The target is the thiamine biosynthesis protein ThiS from Chloroflexota.

Target sequence: MKISEVEMDLMSVFVNGKKIELVSGVSLLEYLESNDLMNQTAFAVALNQEIIQRDNYGLKILAEGDRVEIVKAIGGG

Starting binder: SEAEEAAELAKLSAERLQRMMRVVERHVAGQKKKGKSKDIRRDIRNFQKIYKKLQGHLVAAKKREAAAAQ

Here is the predicted structure of the unmutated complex.
């Protein structure tokens, strides 16, 4: 470790309008899996206003300032 | 729970609700392009119901924000 501040690179992204900190280089798929969303009912995900299809979640690497919008199709609503 | 979800939606700003509605609208449009399997049609109907729910919350949020601006 040559840098005095941090071992890990962190980045800020916005998920449904809430600022969160993630390890840099985390993919959209990894984020969704870490939050147990991949085991849930259907949901729609946009990254910076672009709909991302399920097959492409692993191809989208999250970056500083990204905006992720997640809308779930859950019970009655 | 549904009650907890409704309470969370009731707290959202009009801007947040509009963003969610745009996501739903674009999702449904994309699904309509994929074909008409039972799974796709069910997904579209589920998200159309969510869109209507969000519309109701958007009306409420706009009224709340207009009142707060006075």
């Amino acid at each position: 470790m040559k840098i005095s501040e941090v071992e890990m690179d962190l980045m800020s992204v916005f998920v449904n309008g809430k600022k969160i900190e993630l390890v840099s280089g985390v993919s959209l798929l990894e984020y969704l899996e870490s939050n147990d969303l991949m085991n849930q009912t259907a949901f729609a995900v946009a990254l910076n206003q672009e709909i991302i299809q399920r097959d492409n979640y692993g191809l989208k690497i999250l970056a500083e300032g990204d905006r992720v919008e997640i809308v779930k199709a859950i019970g009655g609503g | 729970s549904e009650a907890e979800e409704a309470a969370e939606l009731a707290k959202l700003s009009a801007e947040r609700l509009q963003r969610m509605m745009r996501v739903v609208e674009r999702h449904v449009a994309g699904q309509k392009k994929k074909g008409k399997s039972k799974d796709i049609r069910r997904d579209i109907r589920n998200f159309q119901k969510i869109y209507k729910k969000l519309q109701g919350h958007l009306v409420a949020a706009k009224k709340r924000e207009a009142a707060a601006a006075q």

All structures and outcomes here are computed, from predicted complexes assessed where the two proteins meet, and none is measured.

## V23I+I50D

The binder's Val23, on helix 2, rests against the target's Ala44, Ala46, Glu69 and Val71, while Ile50, on helix 3, touches target Ala73. What does V23I+I50D do?

The pair is predicted to weaken binding relative to the starting design. No reliable bound arrangement emerges, so contacts cannot tell us which substitution is responsible.

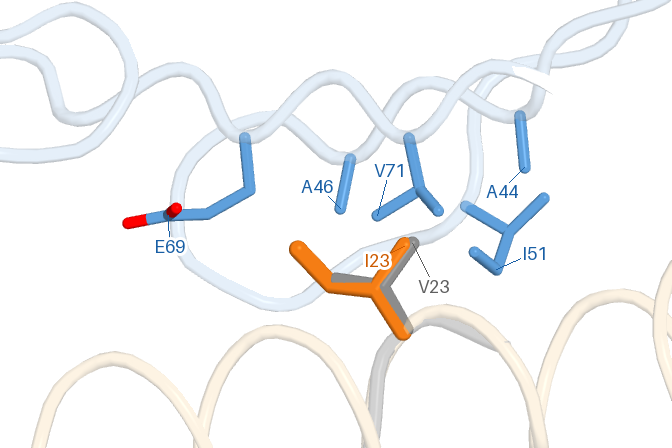
V23I overlaid on the starting pose near target Ala44, Ala46 and Val71, with the old side chain gray, the new one orange and target residues blue. Only one of the repeated predictions is pictured each time, with dashes for its possible hydrogen bonds; a bond that most other predictions lack is treated as absent in the text.

## K53R

Lys53, on the binder's helix 3, has no consistent partner on the target. Does K53R, with its longer reach, make a difference?

Predicted affinity is essentially unchanged. Arg53 only grazes target Ile74, apparently too lightly to matter, and the starting design remains the current lead.

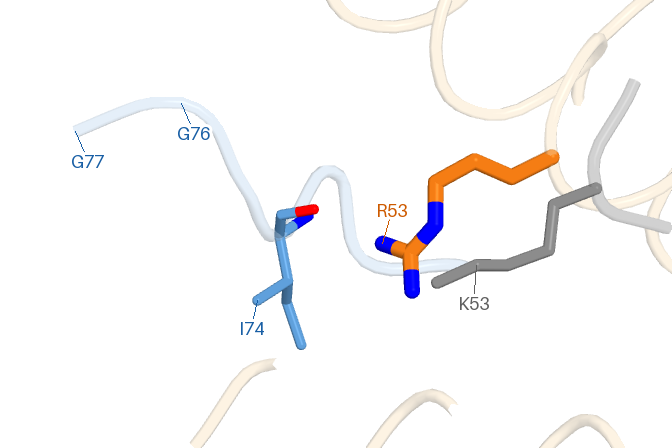
K53R near target Ile74, Gly76 and Gly77.

## I50Q

Binder Ile50 makes a hydrophobic contact with target Ala73. What if I50Q puts a polar amide there?

This mutant is expected to enhance affinity greatly, and it becomes the current lead. Gln50 hydrogen-bonds to the backbone of target Lys72 and lies against Lys72 and Ile74, while the binder's Asn46, Lys49 and Lys53 also meet Ile74. The target's C-terminal tail seems to offer a backbone partner that isoleucine's side chain cannot use.

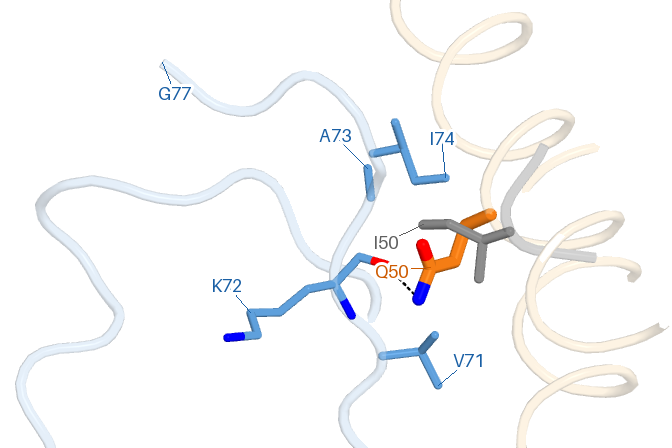
I50Q beside target Lys72, Ala73 and Ile74.

## Q50K

With Gln50 bonded to the backbone of target Lys72 and touching Ile74, how does the longer, charged side chain of Q50K fare?

It is predicted to strengthen binding, so Lys50 enters the current lead. It touches target Val71 and hydrogen-bonds to the backbones of both Lys72 and Gly75. Helix 3 gives up its new contacts with target Ile74, but on helix 1, Glu5 bonds to the backbone of target Gly75 and Glu8 meets target Gly76. Lysine's reach probably lets its amino group bridge carbonyls along the tail.

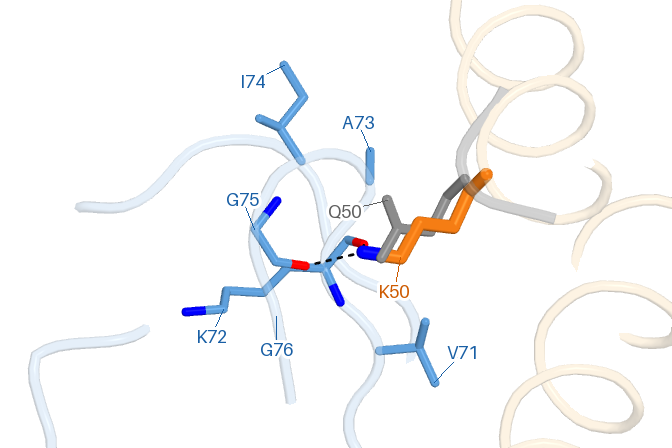
Q50K with target Val71, Lys72 and Gly75.

## F47M

Phe47, on the binder's helix 3, nestles among target Ala42, Phe43, Ala44, Lys72 and Ala73. What follows when F47M swaps the ring for a flexible hydrophobic chain?

Binding is predicted to weaken sharply. Met47 keeps target Phe43, Ala44 and Ala73 but loses Ala42 and Lys72, and hydrogen bonds from binder Glu5 and Lys34 disappear. The broad ring likely covers this patch as a slender chain cannot.

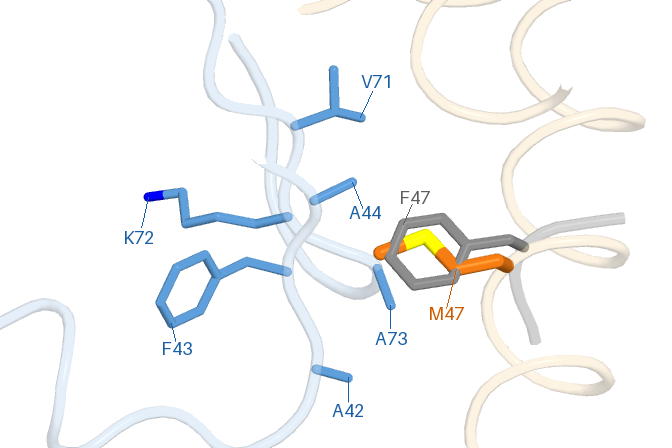
F47M among target Ala42, Phe43, Ala44 and Ala73.

## L9F+F47M

Leu9, on the binder's helix 1, touches target Gly76, and Phe47 covers the patch around target Phe43. What happens when L9F+F47M adds one ring and removes the other?

A large drop in affinity is expected, and the complex cannot be modelled with confidence. F47M is costly alone, and Phe9 evidently does not rescue it.

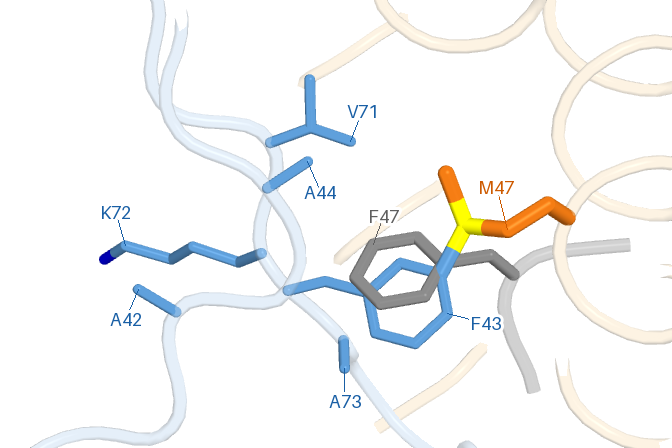
F47M in the double mutant, near target Phe43, Ala44 and Ala73.

## M20R+K34G

On the binder's helix 2, Met20 touches target Val71 and Gly77, and Lys34 hydrogen-bonds to target Gln53. Where does M20R+K34G take us?

It is expected to reduce affinity. Arg20 retains only target Val71, Gly34 has no lasting contact, and helix 1 loosens its hold on the target's tail. A charge beside valine could be responsible, as could a helix-destabilizing glycine; this mutant does not separate them.

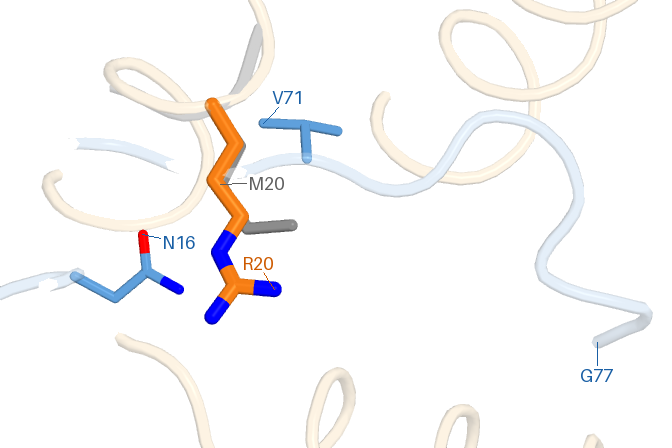
M20R near target Asn16, Val71 and Gly77.

## V23M

Binder Val23 faces the target's strands at Ala44, Ala46, Glu69 and Val71. How does that surface take the longer side chain of V23M?

The prediction is much weaker binding. Met23 reaches target Val45 and Ile51 but leaves Ala44, and binder Val24 comes away from target Val71. The site seems sized for a compact residue, so extra length may disturb the packing around it.

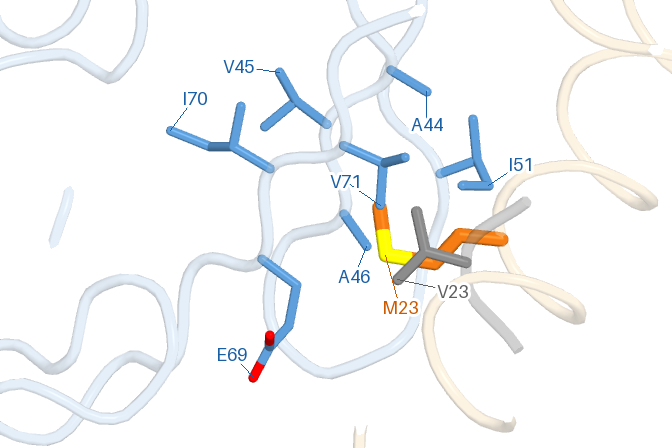
V23M against target Ala44, Val45, Ala46, Ile51 and Val71.

## R19H

Arg19, on the binder's helix 2, merely brushes target Gly17 and Glu69. Should R19H matter?

It is predicted to weaken binding greatly. His19 finds no steady partner, and binder Glu5 and Glu8 release the target's tail as Lys49 and Lys53 return to target Ile74. Losing positive charge near target Glu69 may contribute, but the contacts do not explain so large an effect.

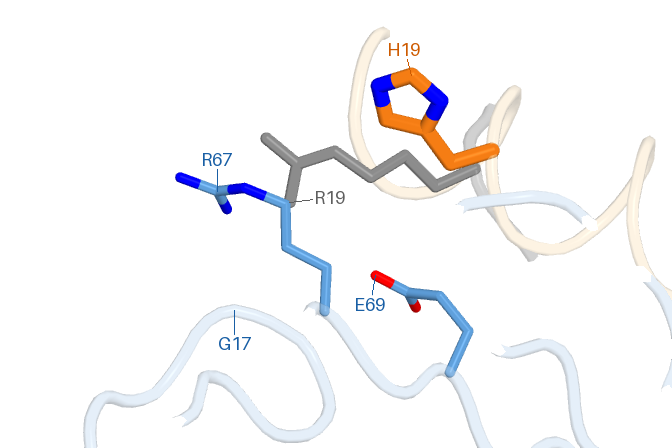
R19H near target Gly17, Arg67 and Glu69.

## K50V

Binder Lys50 touches target Val71 and bonds to the backbones of Lys72 and Gly75. What comes of making it small and hydrophobic with K50V?

Affinity is expected to fall steeply. Val50 touches only target Ala73, as the original isoleucine does, and binder Glu5 and Glu8 lose the tail. The likely cause is that valine's side chain cannot donate hydrogen bonds.

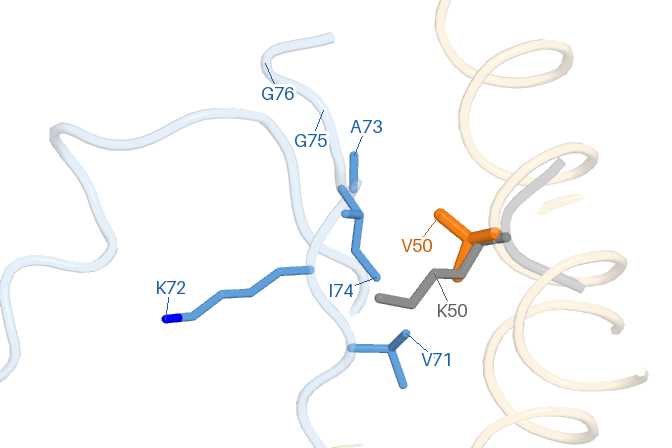
K50V beside target Lys72, Ala73 and Gly75.

## R16H

The binder's Arg16, on helix 2, leans on the target's Asn16 and hydrogen-bonds to its backbone. What would you expect from R16H?

This substitution is predicted to weaken binding. His16 preserves those contacts and even adds a hydrogen bond to target Glu69, but binder Glu5, Glu8 and Leu9 lose contacts with the tail. The local contacts do not explain the result, and the cost may lie elsewhere.

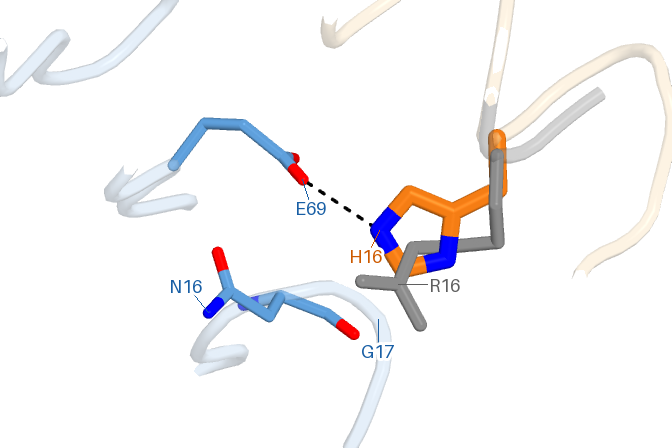
R16H with target Asn16, Gly17 and Glu69.

## M20D

Binder Met20 lies against target Val71 and Gly77. How does a short, acidic side chain do there, in M20D?

It is expected to reduce affinity severely. Asp20 still touches target Val71, but the binder shifts, and its Glu5 and Glu8 leave the tail. A carboxylate pressed against valine probably gives up water without gaining a polar partner.

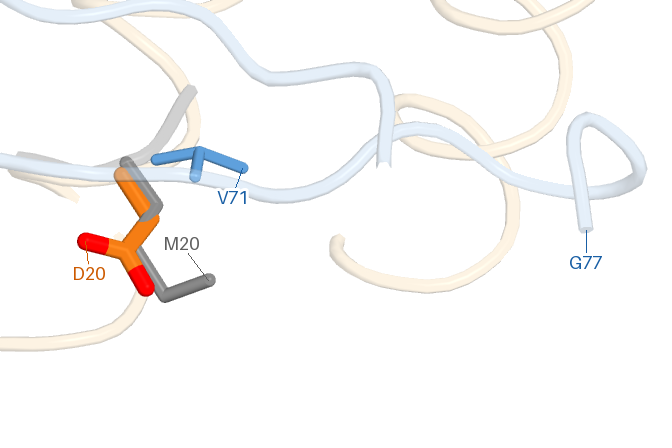
M20D near target Val71 and Gly77.

## L9Q+R26M

Binder Leu9 touches target Gly76, while Arg26, on helix 2, bonds to the backbone of target Gln49 and rests on target Ile51. What does L9Q+R26M bring?

Far weaker binding is predicted, with no dependable structure to inspect. Methionine cannot replace arginine's hydrogen bond, and glutamine may disturb hydrophobic packing at helix 1, but neither is tested alone.

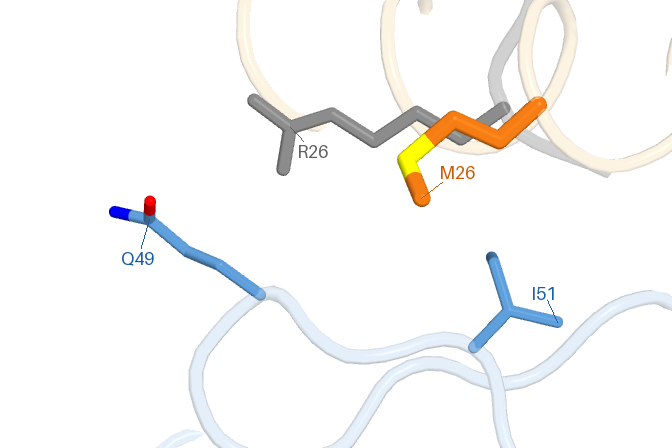
R26M beside target Gln49 and Ile51.

## K34E

Binder Lys34 hydrogen-bonds to target Gln53. What happens when K34E reverses its charge?

Predicted binding stays about the same, and the current lead keeps Lys34. Glu34 makes no consistent contact, so that bond appears dispensable. Its loss is therefore an unlikely explanation for M20R+K34G.

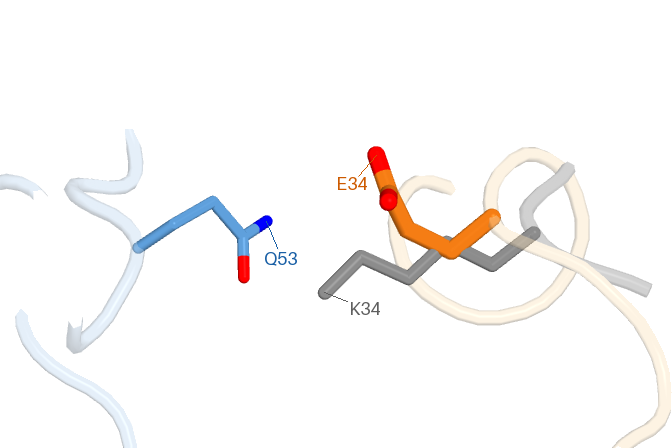
K34E near target Gln53.

## M20K+K50I

Binder Met20 touches target Val71 and Gly77, and Lys50 bonds to the backbone of the target's tail. What if M20K+K50I moves the charge from one site to the other?

The mutant is expected to reduce affinity markedly. Lys20 forms a salt bridge with target Glu69 and hydrogen bonds to target Asn16 and the Ile70 backbone, while Ile50 touches only target Ala73. By analogy with K50V, the lost bonds at position 50 may dominate, though the effect of Lys20 itself is unknown.

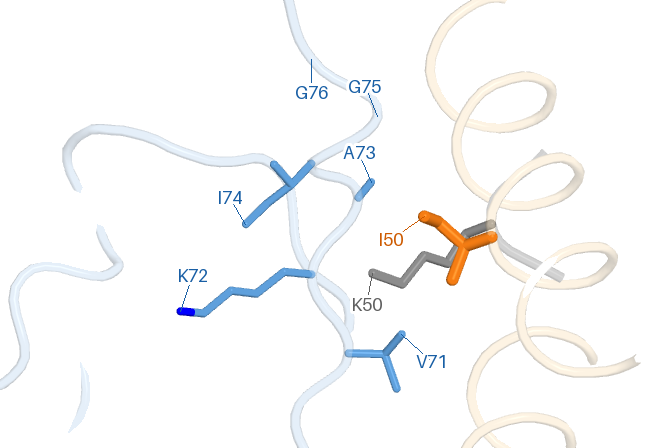
K50I beside target Lys72, Ala73 and Gly75.

## F47D

The ring of binder Phe47 spans target Ala42, Phe43, Ala44, Lys72 and Ala73. With a lysine in that patch, how does the acid of F47D fare?

It is predicted to weaken binding drastically, and the binder can no longer be placed reliably. As with methionine, losing the ring's coverage is the probable cause, here compounded by charge on a largely nonpolar surface.

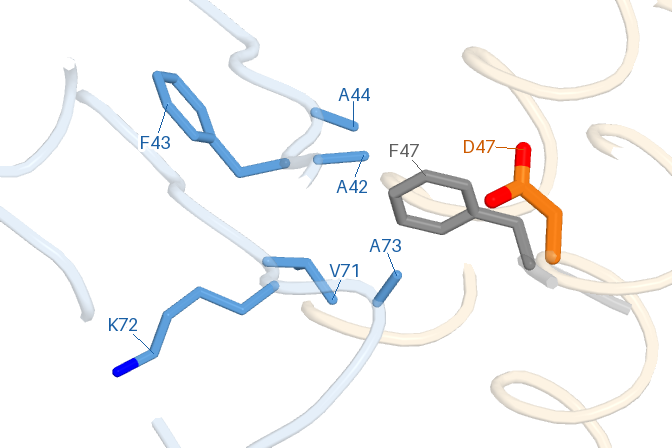
F47D overlaid on the current lead's pose, among target Phe43, Ala44 and Lys72.

## K50H

Binder Lys50 donates hydrogen bonds to the backbones of target Lys72 and Gly75. Histidine is also a donor, so what does K50H do?

A large loss of affinity is expected. His50 keeps the bond to target Lys72 and touches Ala73 but misses Gly75, and binder Glu5 and Glu8 disengage. Being a donor seems insufficient without the reach and flexibility of glutamine or lysine.

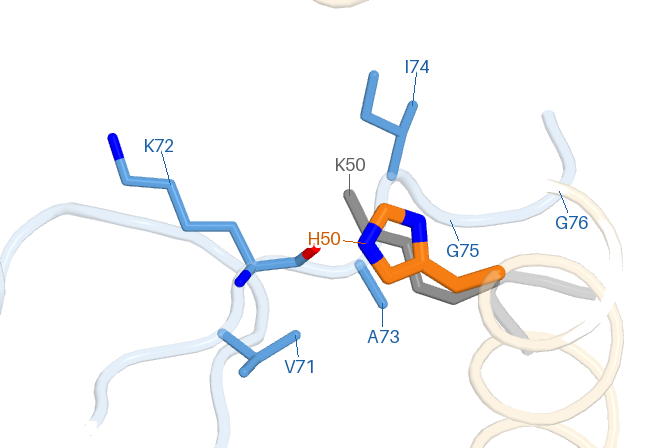
K50H with target Lys72, Ala73 and Gly75.

## V23I

Binder Val23 sits on target Ala44, Ala46, Glu69 and Val71. What does a single extra carbon do when V23I comes alone?

Binding is predicted to weaken, though less than with methionine. Ile23 keeps the other partners but loses target Ala44, just as Met23 does, which again suggests a site with little spare room.

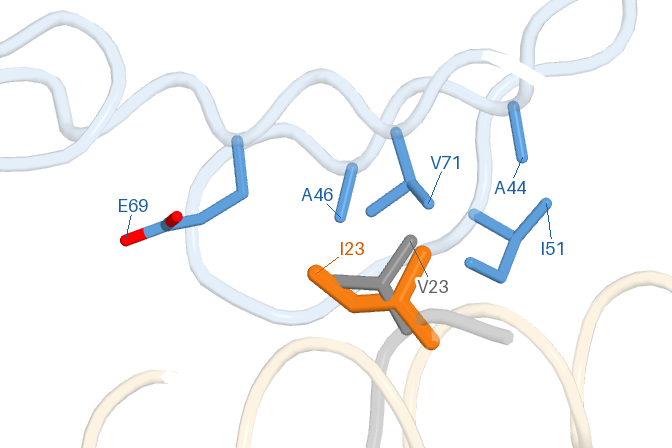
V23I against target Ala44, Ala46, Glu69 and Val71.

## R16T+R26K

Binder Arg16 bonds to the backbone of target Asn16, and binder Arg26 to that of target Gln49 while touching Ile51. What results when R16T+R26K replaces both arginines?

The pair is expected to enhance affinity, and this mutant becomes the current lead. Thr16 rests on target Asn16 and Gly17 without the hydrogen bond, and Lys26 preserves the contacts of Arg26. The binder shifts, settling its Arg19 against target Gln49, Arg67 and Glu69, while its Glu5 and Glu8 leave the tail. A better seat for helix 2 may explain the gain, but neither substitution can be credited alone.

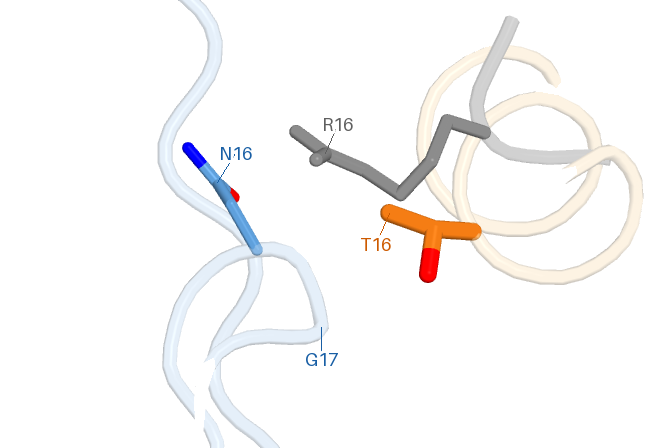
R16T beside target Asn16 and Gly17.

## What ThiS wants from a binder

The best design overall carries R16T+R26K+I50K and is predicted to bind far more strongly than the start, with a confidently modelled interface.

Final binder: SEAEEAAELAKLSAETLQRMMRVVEKHVAGQKKKGKSKDIRRDIRNFQKKYKKLQGHLVAAKKREAAAAQ

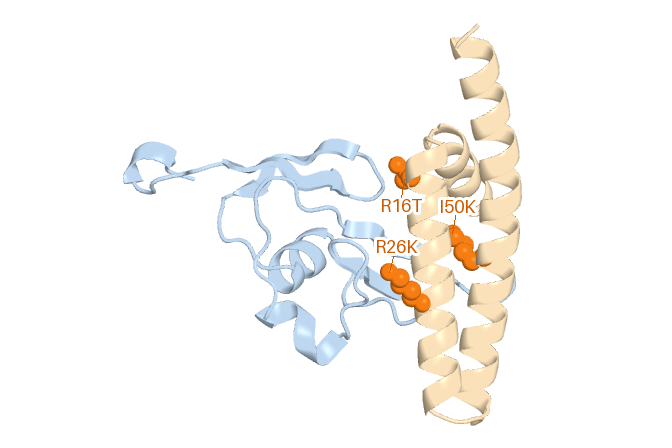
The final complex, with the target pale blue, the binder pale orange and side chains that differ from the start as orange spheres.

The predictions favor a closely fitted hydrophobic center on the binder's helices 2 and 3: compact Val23 on the target's strands, Met20 and Val24 against target Val71, and aromatic Phe47 over target Phe43 and Ala44. At binder position 50 they favor a long, flexible hydrogen-bond donor, lysine above glutamine, that reaches the backbone of target Lys72.

Around that center, they favor Arg19, which in the final design forms a salt bridge with target Glu69 despite the nearby positive charge of target Arg67. They also favor Thr16 and Lys26 as a pair, meeting target Asn16 and the backbone of target Gln49. Binder positions 34 and 53 tolerate the single substitutions tried, and the contacts from Glu5 and Glu8 to the tail appear optional, since the final design does without them.

The predictions disfavor larger side chains at binder position 23, loss of the ring at 47, histidine at 16 or 19, and hydrophobic or short residues at 50. They also disfavor charge at position 20, although only aspartate is tested there alone.